Nanobody mutants against a CopG family ribbon-helix-helix protein

Target, a CopG family ribbon-helix-helix protein from unclassified Euryarchaeota: MDTVKSLRLPDDLLKSVRYLAKRERLDESTAIRQLLALGTAEYAVRLYREGKITLNEAAELASVAPREMIDILLDHGVKGNITVSQARKALEYVLEAQASSHKTIHT

Starting nanobody, numbered sequentially along its chain: EVQLVESGGGVVQPGGSLRLSCAASGFLFKAFRMSWVRQAPGKGPEWVSAITGYGGITYYADSVKGRFTISRDNSKNTLYLQMNSLRPEDTALYYCAKDKEPFGSSGLIISSQGTLVTVSS

This is the structural model for those sequences.
């Protein structure tokens, strides 16, 4: 469910948003939403890499399921955490069971 | 507006190779996992392969492992599928697909056109 939020943006930041929107051929609202999605994911990766938050906390921060957060971490090169997840098979088993609700919509 | 335009399909003999391309626009390409989906005549859609936004992880259906390679070039907003050792059962319309949400698995947005691959003797 989407919520409308009004924001005052600095002119320099708005110029950056407009540049991205034009380059990627998308509207400014969509550009902002997608930039926020990237930024929150990268922030979650950083905190997890620093050992400050758990996998579940990182997933909540990035607004994804834990299985999706594992993919995000691996996509950002967080390979040491794969080894930790393997050593904690019981936890990984629980997360995979919860991720079984993950679905791909057909055409 | 999201646009996904496939190309590179054609007719090839069994054992041959093809490389599919998908030109993407209307979204921040690197923020999204991308997929290939195919639909053979008279059958339902079949997920083929997927690749994460930065390309760090690739996924393949068992039917294509070892023969197909998915890749992406984020500087060109382009998704690729290299298909080797093609078989008659690979004959299908191949569609480029985008995850509905960044970093989420809530569904796919799939192109309407596709590119036809025909493998026949």
């Amino acid at each position: 469910m989407d919520t409308v939020k009004s924001l005052r943006l600095p002119d320099d930041l708005l110029k950056s948003v407009r540049y991205l929107a034009k380059r990627e051929r998308l509207d400014e609202s969509t550009a902002i939403r997608q930039l926020l999605a990237l930024g929150t994911a990268e922030y979650a990766v950083r905190l997890y890499r620093e050992g400050k938050i758990t996998l579940n906390e990182a997933a909540e921060l990035a607004s994804v399921a834990p299985r999706e957060m594992i993919d995000i971490l691996l996509d950002h090169g967080v390979k040491g955490n794969i080894t930790v997840s393997q050593a904690r098979k019981a936890l990984e088993y629980v997360l995979e069971a919860q991720a079984s609700s993950h679905k791909t919509i057909h055409t | 507006e999201v646009q996904l335009v496939e190309s590179g399909g054609g007719v090839v003999q069994p054992g041959g190779s093809l490389r599919l391309s998908c030109a993407a626009s209307g979204f921040l390409f690197k923020a999204f996992r991308m997929s290939w989906v195919r639909q053979a005549p008279g059958k339902g859609p079949e997920w083929v392969s997927a690749i994460t936004g930065y390309g760090g992880i690739t996924y393949y259906a068992d039917s294509v492992k070892g023969r197909f390679t998915i890749s992406r070039d984020n500087s060109k907003n382009t998704l690729y599928l290299q298909m080797n050792s093609l078989r008659p059962e690979d004959t299908a319309l191949y569609y480029c697909a985008k995850d509905k949400e960044p970093f989420g698995s809530s569904g796919l947005i799939i192109s309407s056109q596709g590119t036809l691959v025909t493998v026949s003797s």

All structures and effects on binding are computed rather than measured.

1. Changing binder leucine 108 to tyrosine leaves predicted affinity about the same. Leu108 only grazes target Thr104, whereas the ring rests against target Gln98 and Ala99 in a shifted pose. The added contact brings no evident benefit, and the starting design is kept.

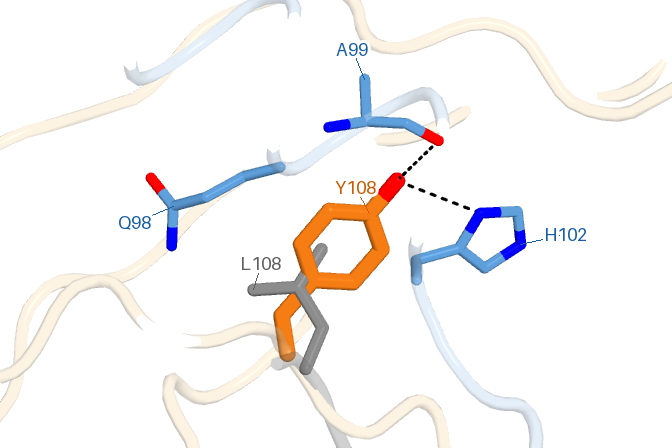
Leucine 108 (gray) to tyrosine (orange) near target Gln98, Ala99 and His102 (blue), with the old binder overlaid on the new pose. Each close-up shows one of several predicted models, with close polar atoms joined by dashes; some don't hold up in repeat predictions, and the text doesn't count them.

2. Isoleucine 57 to valine, lysine 100 to tyrosine and glycine 107 to tryptophan together are predicted to diminish binding. Ile57 lies against target Asp71 and Leu74, while binder Lys100 and Gly107 make no stable contact. The mutant cannot be placed reliably, leaving the cause open.

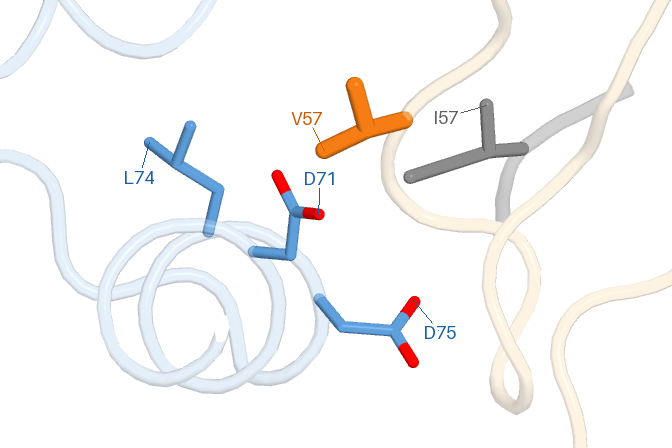
Isoleucine 57 to valine, with target Asp71, Leu74 and Asp75.

3. With glycine 56 to tyrosine, glycine 104 to aspartate and glycine 107 to glutamate, predicted affinity is lower. Beforehand, the Gly56 backbone hydrogen-bonds to target Asp75, and Gly104 brushes target Glu68. No dependable pose emerges, but added carboxylates may be repelled by this acidic surface.

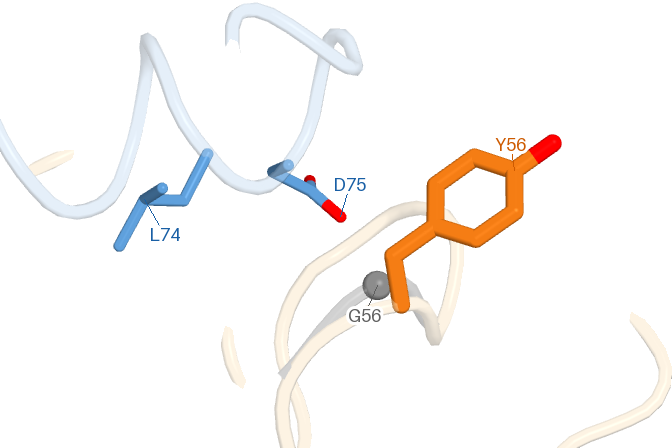
Glycine 56 to tyrosine, overlaid on the earlier pose, with target Leu74 and Asp75.

4. Leucine 28 to tryptophan is predicted to diminish binding. Leu28 fits against target Gln34 and Leu38, with a backbone hydrogen bond to the glutamine. The mutant's placement is uncertain; the indole may be too bulky here.

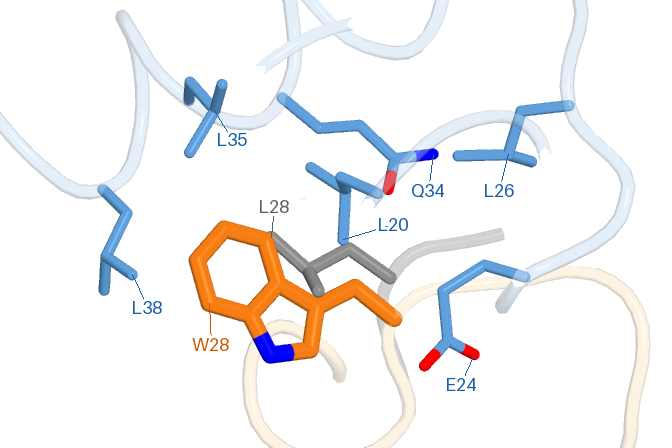
Leucine 28 to tryptophan, with target Glu24, Gln34 and Leu38.

5. A mutant combining tyrosine 54 to isoleucine, glycine 55 to asparagine and phenylalanine 103 to serine has lower predicted affinity. Tyr54 hydrogen-bonds to target Glu42 and, like Gly55, through its backbone to target Asp75. Phe103 covers target Ala37, Leu38, Ala41 and Ile72. Removing these rings probably sacrifices packing, though no reliable pose confirms this.

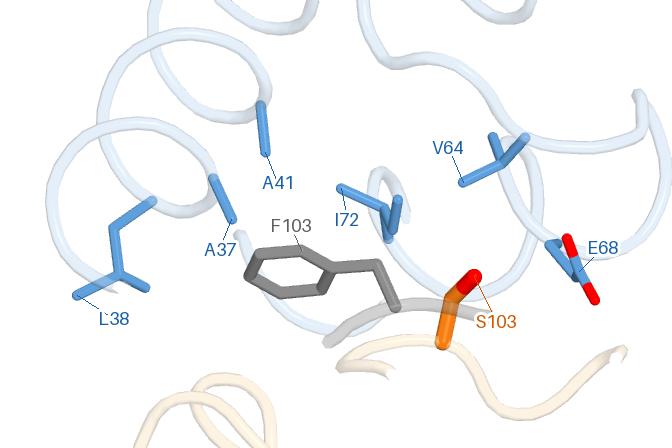
Phenylalanine 103 to serine, overlaid on the earlier pose, with target Ala37, Leu38, Ala41 and Ile72.

6. Phenylalanine 32 to proline with tyrosine 59 to phenylalanine is predicted to diminish binding. The changes remove a ring resting on target Gln34 and the hydroxyl that bonds to target Asp71, respectively. Either loss could matter, and the new pose is unresolved.

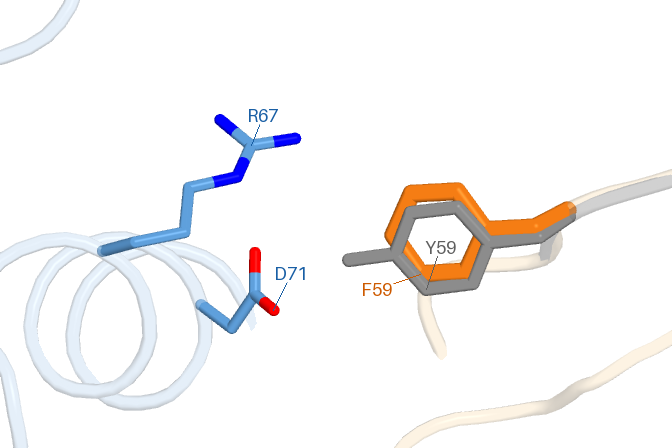
Tyrosine 59 to phenylalanine, overlaid on the earlier pose, with target Arg67 and Asp71.

7. For leucine 28 to threonine plus phenylalanine 32 to glutamine, predicted affinity is lower. Both original side chains lean on target Gln34, and Leu28 also reaches target Leu38. Polar replacements may cover this helix less well, although their contacts cannot be modelled with confidence.

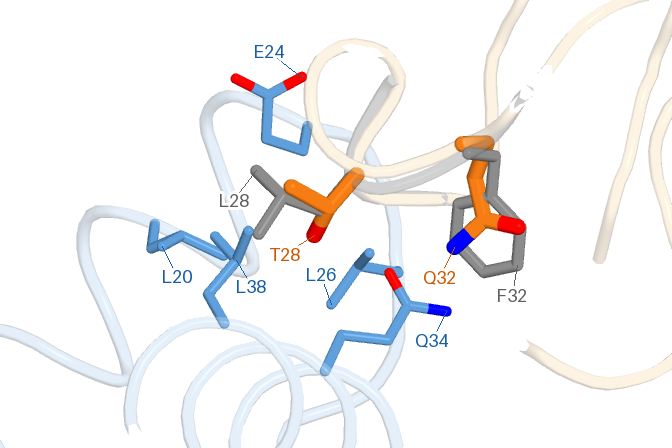
Leucine 28 to threonine and phenylalanine 32 to glutamine, overlaid on the earlier pose, with target Gln34 and Leu38.

8. Isoleucine 57 to valine, on its own, is predicted to boost binding. The shorter side chain keeps target Leu74 but releases Asp71, and binder Lys30 meets target Leu38 as the pose shifts. Trimming the side chain may let the nanobody settle better, suggesting that the accompanying changes were the liability in mutant 2. This becomes the best design so far.

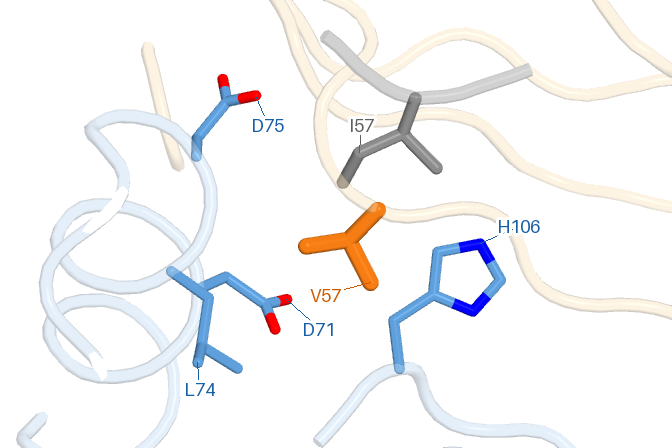
Isoleucine 57 to valine, with target Asp71, Leu74, Asp75 and His106.

9. Adding alanine 31 to isoleucine, glycine 53 to alanine and glycine 104 to serine gives higher predicted affinity. Position 31 extends its packing from target Leu38 to include Gln34, and Ser104 turns a glancing contact with target Glu68 into a hydrogen bond. In the shifted pose, binder Leu28 also reaches target Glu24. These gains seem to outweigh losing the backbone bond from position 53 to target Asp75, along with some packing by binder Lys30 and Thr52. All three changes are carried forward, their separate contributions unknown.

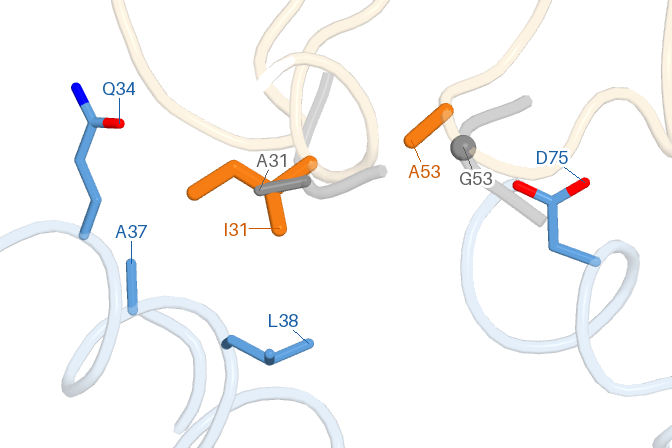
Alanine 31 to isoleucine and glycine 53 to alanine, with target Gln34, Leu38 and Asp75.

10. Isoleucine 31 to tyrosine with serine 104 to aspartate is predicted to diminish binding sharply. No trustworthy pose results. Tyrosine may crowd target Gln34 and Leu38, while aspartate would replace a hydrogen-bond donor to target Glu68 with a like charge.

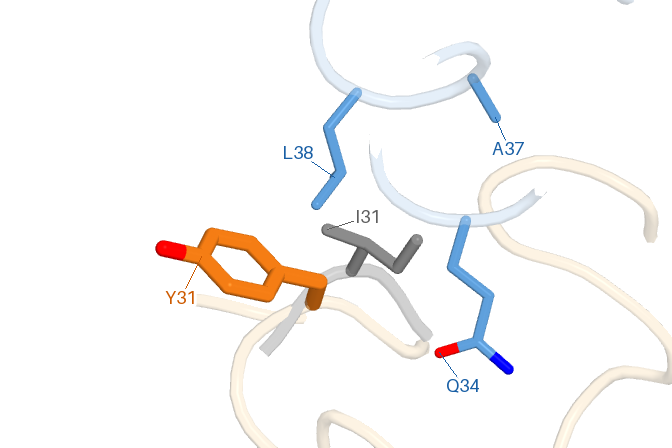
Isoleucine 31 to tyrosine, with target Gln34, Ala37 and Leu38.

11. With arginine 33 to valine, alanine 50 to threonine and threonine 52 to asparagine, predicted affinity is far lower. Asn52 preserves the contacts with target Asp71 and Asp75, and position 50 still has no stable partner. The likelier cause is loss of the Arg33 salt bridge to target Asp71, together with a hydrogen bond from binder Ser105 to target Glu68.

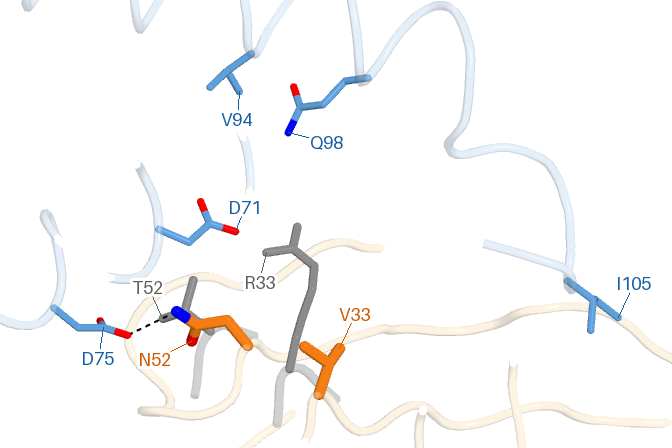
Threonine 52 to asparagine and arginine 33 to valine, with target Asp71 and Asp75.

12. Phenylalanine 32 to leucine, tyrosine 54 to aspartate and aspartate 99 to leucine are together predicted to diminish binding greatly. Phe32 touches target Gln34, Tyr54 engages target Glu42, Asp75 and His76, and binder Asp99 has no lasting contact. The mutant's pose is uncertain, but Asp54 would plausibly both lose packing and repel the neighboring acids.

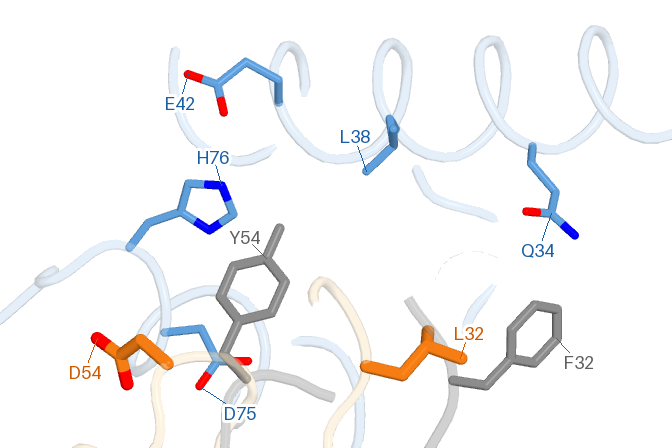
Tyrosine 54 to aspartate and phenylalanine 32 to leucine, with target Gln34, Glu42, Asp75 and His76.

13. Proline 102 to valine plus serine 105 to phenylalanine gives much lower predicted affinity. Val102 retains contact with target Ala37. Position 105 exchanges hydrogen bonding to target Glu68 for packing against target Val94 and a backbone bond to Gln98, and the pose moves. The lost bonding or the loss of proline's rigidity could be responsible.

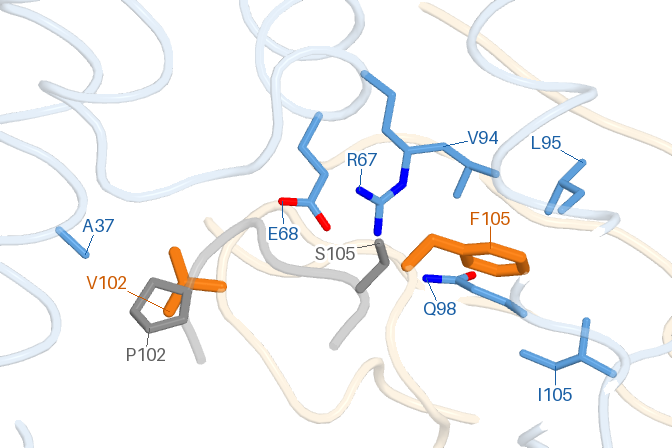
Serine 105 to phenylalanine and proline 102 to valine, with target Ala37, Glu68, Val94 and Gln98.

14. Combining glycine 26 to lysine, proline 102 to asparagine and isoleucine 110 to valine is predicted to diminish binding severely. Gly26 bonds backbone to backbone with target Glu24, Pro102 rests on target Ala37, and binder Ile110 lacks a consistent partner. Replacing glycine and proline may reshape their loops, but the mutant cannot be positioned well enough to tell.

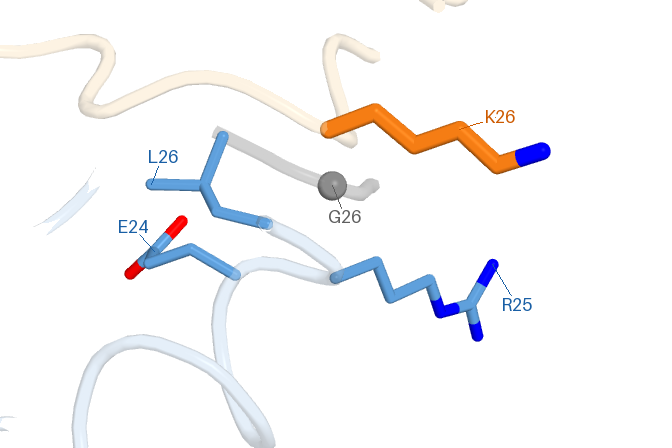
Glycine 26 to lysine, with target Glu24, Arg25 and Leu26.

15. After the change of leucine 108 to glutamine, predicted affinity is far lower. Neither side chain holds the target steadily, so local contacts do not explain this. The effect may be indirect: the pose shifts, bringing binder Asp99 near the like charge of target Glu68 and separating binder Gly26 and Pro102 from target Glu24 and Ala37.

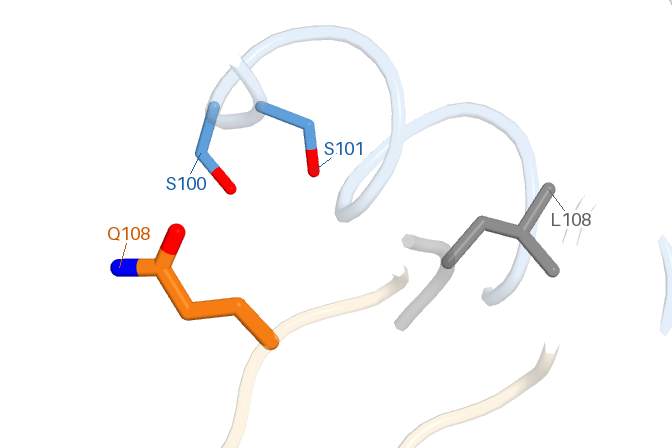
Leucine 108 to glutamine near target Ser100 and Ser101, with the old binder overlaid on the new pose.

16. Arginine 33 to glutamate, alanine 50 to valine and leucine 108 to methionine are jointly predicted to diminish binding strongly. At position 33, the salt bridge to target Asp71 becomes a pairing of like charges, and binder Ser105 loses a hydrogen bond to target Glu68. New packing of binder Met108 and Pro45 against target Ile105 in the altered pose apparently cannot compensate.

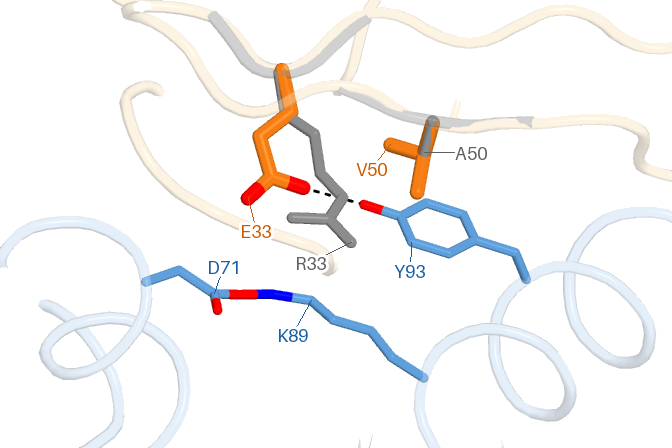
Arginine 33 to glutamate and alanine 50 to valine near target Asp71, Lys89 and Tyr93, with the old binder overlaid on the new pose.

17. Aspartate 99 to phenylalanine with serine 106 to arginine is predicted to boost binding. Previously unengaged, position 99 now lies against target Leu95, while Arg106, like the serine, only skims the target near Glu68. As the pose adjusts, binder Arg33 gains packing against target Glu68 and Asp71 and bonds to the Glu68 backbone, though binder Ser105 loses a bond to that residue. Both nonpolar contact and a more positive charge may help, and the pair is kept.

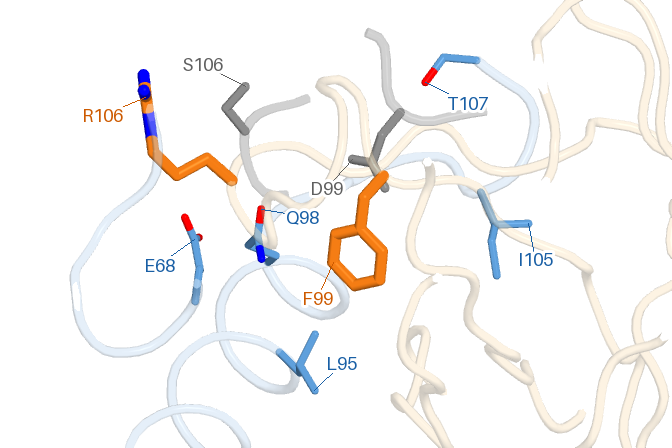
Serine 106 to arginine and aspartate 99 to phenylalanine, with target Glu68, Leu95 and Gln98.

18. Serine 105 to aspartate leaves predicted affinity essentially unchanged. Backbone bonds to target Glu68 and Gln98 persist, and Asp105 adds a salt bridge to target Arg67 and packing against Glu68 and Leu91. Repulsion from Glu68 and lost packing of binder Tyr59 against target Asp71 may cancel these gains. The best design so far retains serine.

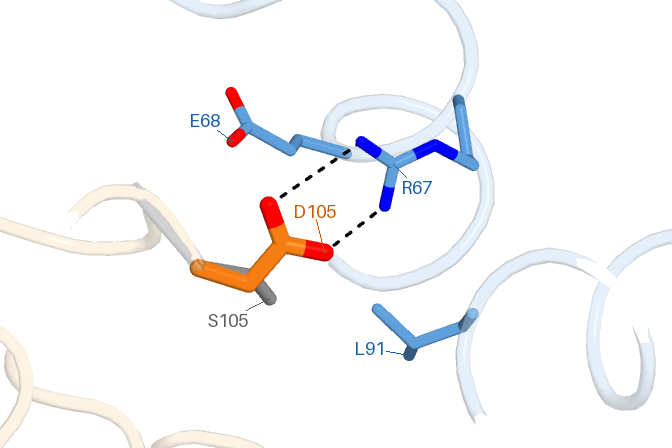
Serine 105 to aspartate, with target Arg67, Glu68 and Leu91.

The best design overall is mutant 17, carrying Ile31, Ala53, Val57, Phe99, Ser104 and Arg106. Its predicted affinity is far higher than that of the starting nanobody, and its interface is modelled with confidence.

Final sequence: EVQLVESGGGVVQPGGSLRLSCAASGFLFKIFRMSWVRQAPGKGPEWVSAITAYGGVTYYADSVKGRFTISRDNSKNTLYLQMNSLRPEDTALYYCAKFKEPFSSRGLIISSQGTLVTVSS

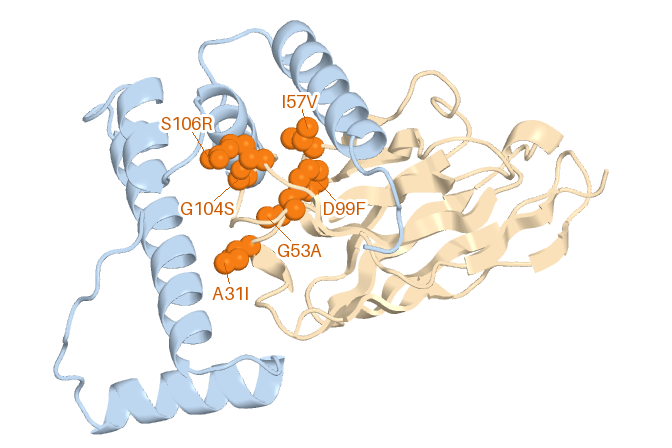
The final complex, with the target pale blue, the binder pale orange and side chains that differ from the start as orange spheres.

The predictions favor a binder that meets the target's acidic residues with positive charge and hydrogen-bond donors: Arg33 and Tyr59 for target Asp71, Thr52 and the nearby loop backbone for target Asp75, Tyr54 for target Glu42, and Ser104 and the backbone at 105 for target Glu68. They also favor nonpolar side chains at binder positions 28, 31 and 32 along target Gln34 and Leu38, and Pro102 and Phe103 over target Ala37, Leu38, Ala41 and Ile72. A compact valine at 57 suits target Leu74, while binder Trp47 and Phe99 cover target Leu95.

Changes to avoid are tryptophan at 28 and glutamine at 108. Less certainly, because they appear only in combined mutants, the predictions also disfavor acids at 33, 54 or 104, and removal of Arg33, Pro102 or the rings at 32, 54 and 103.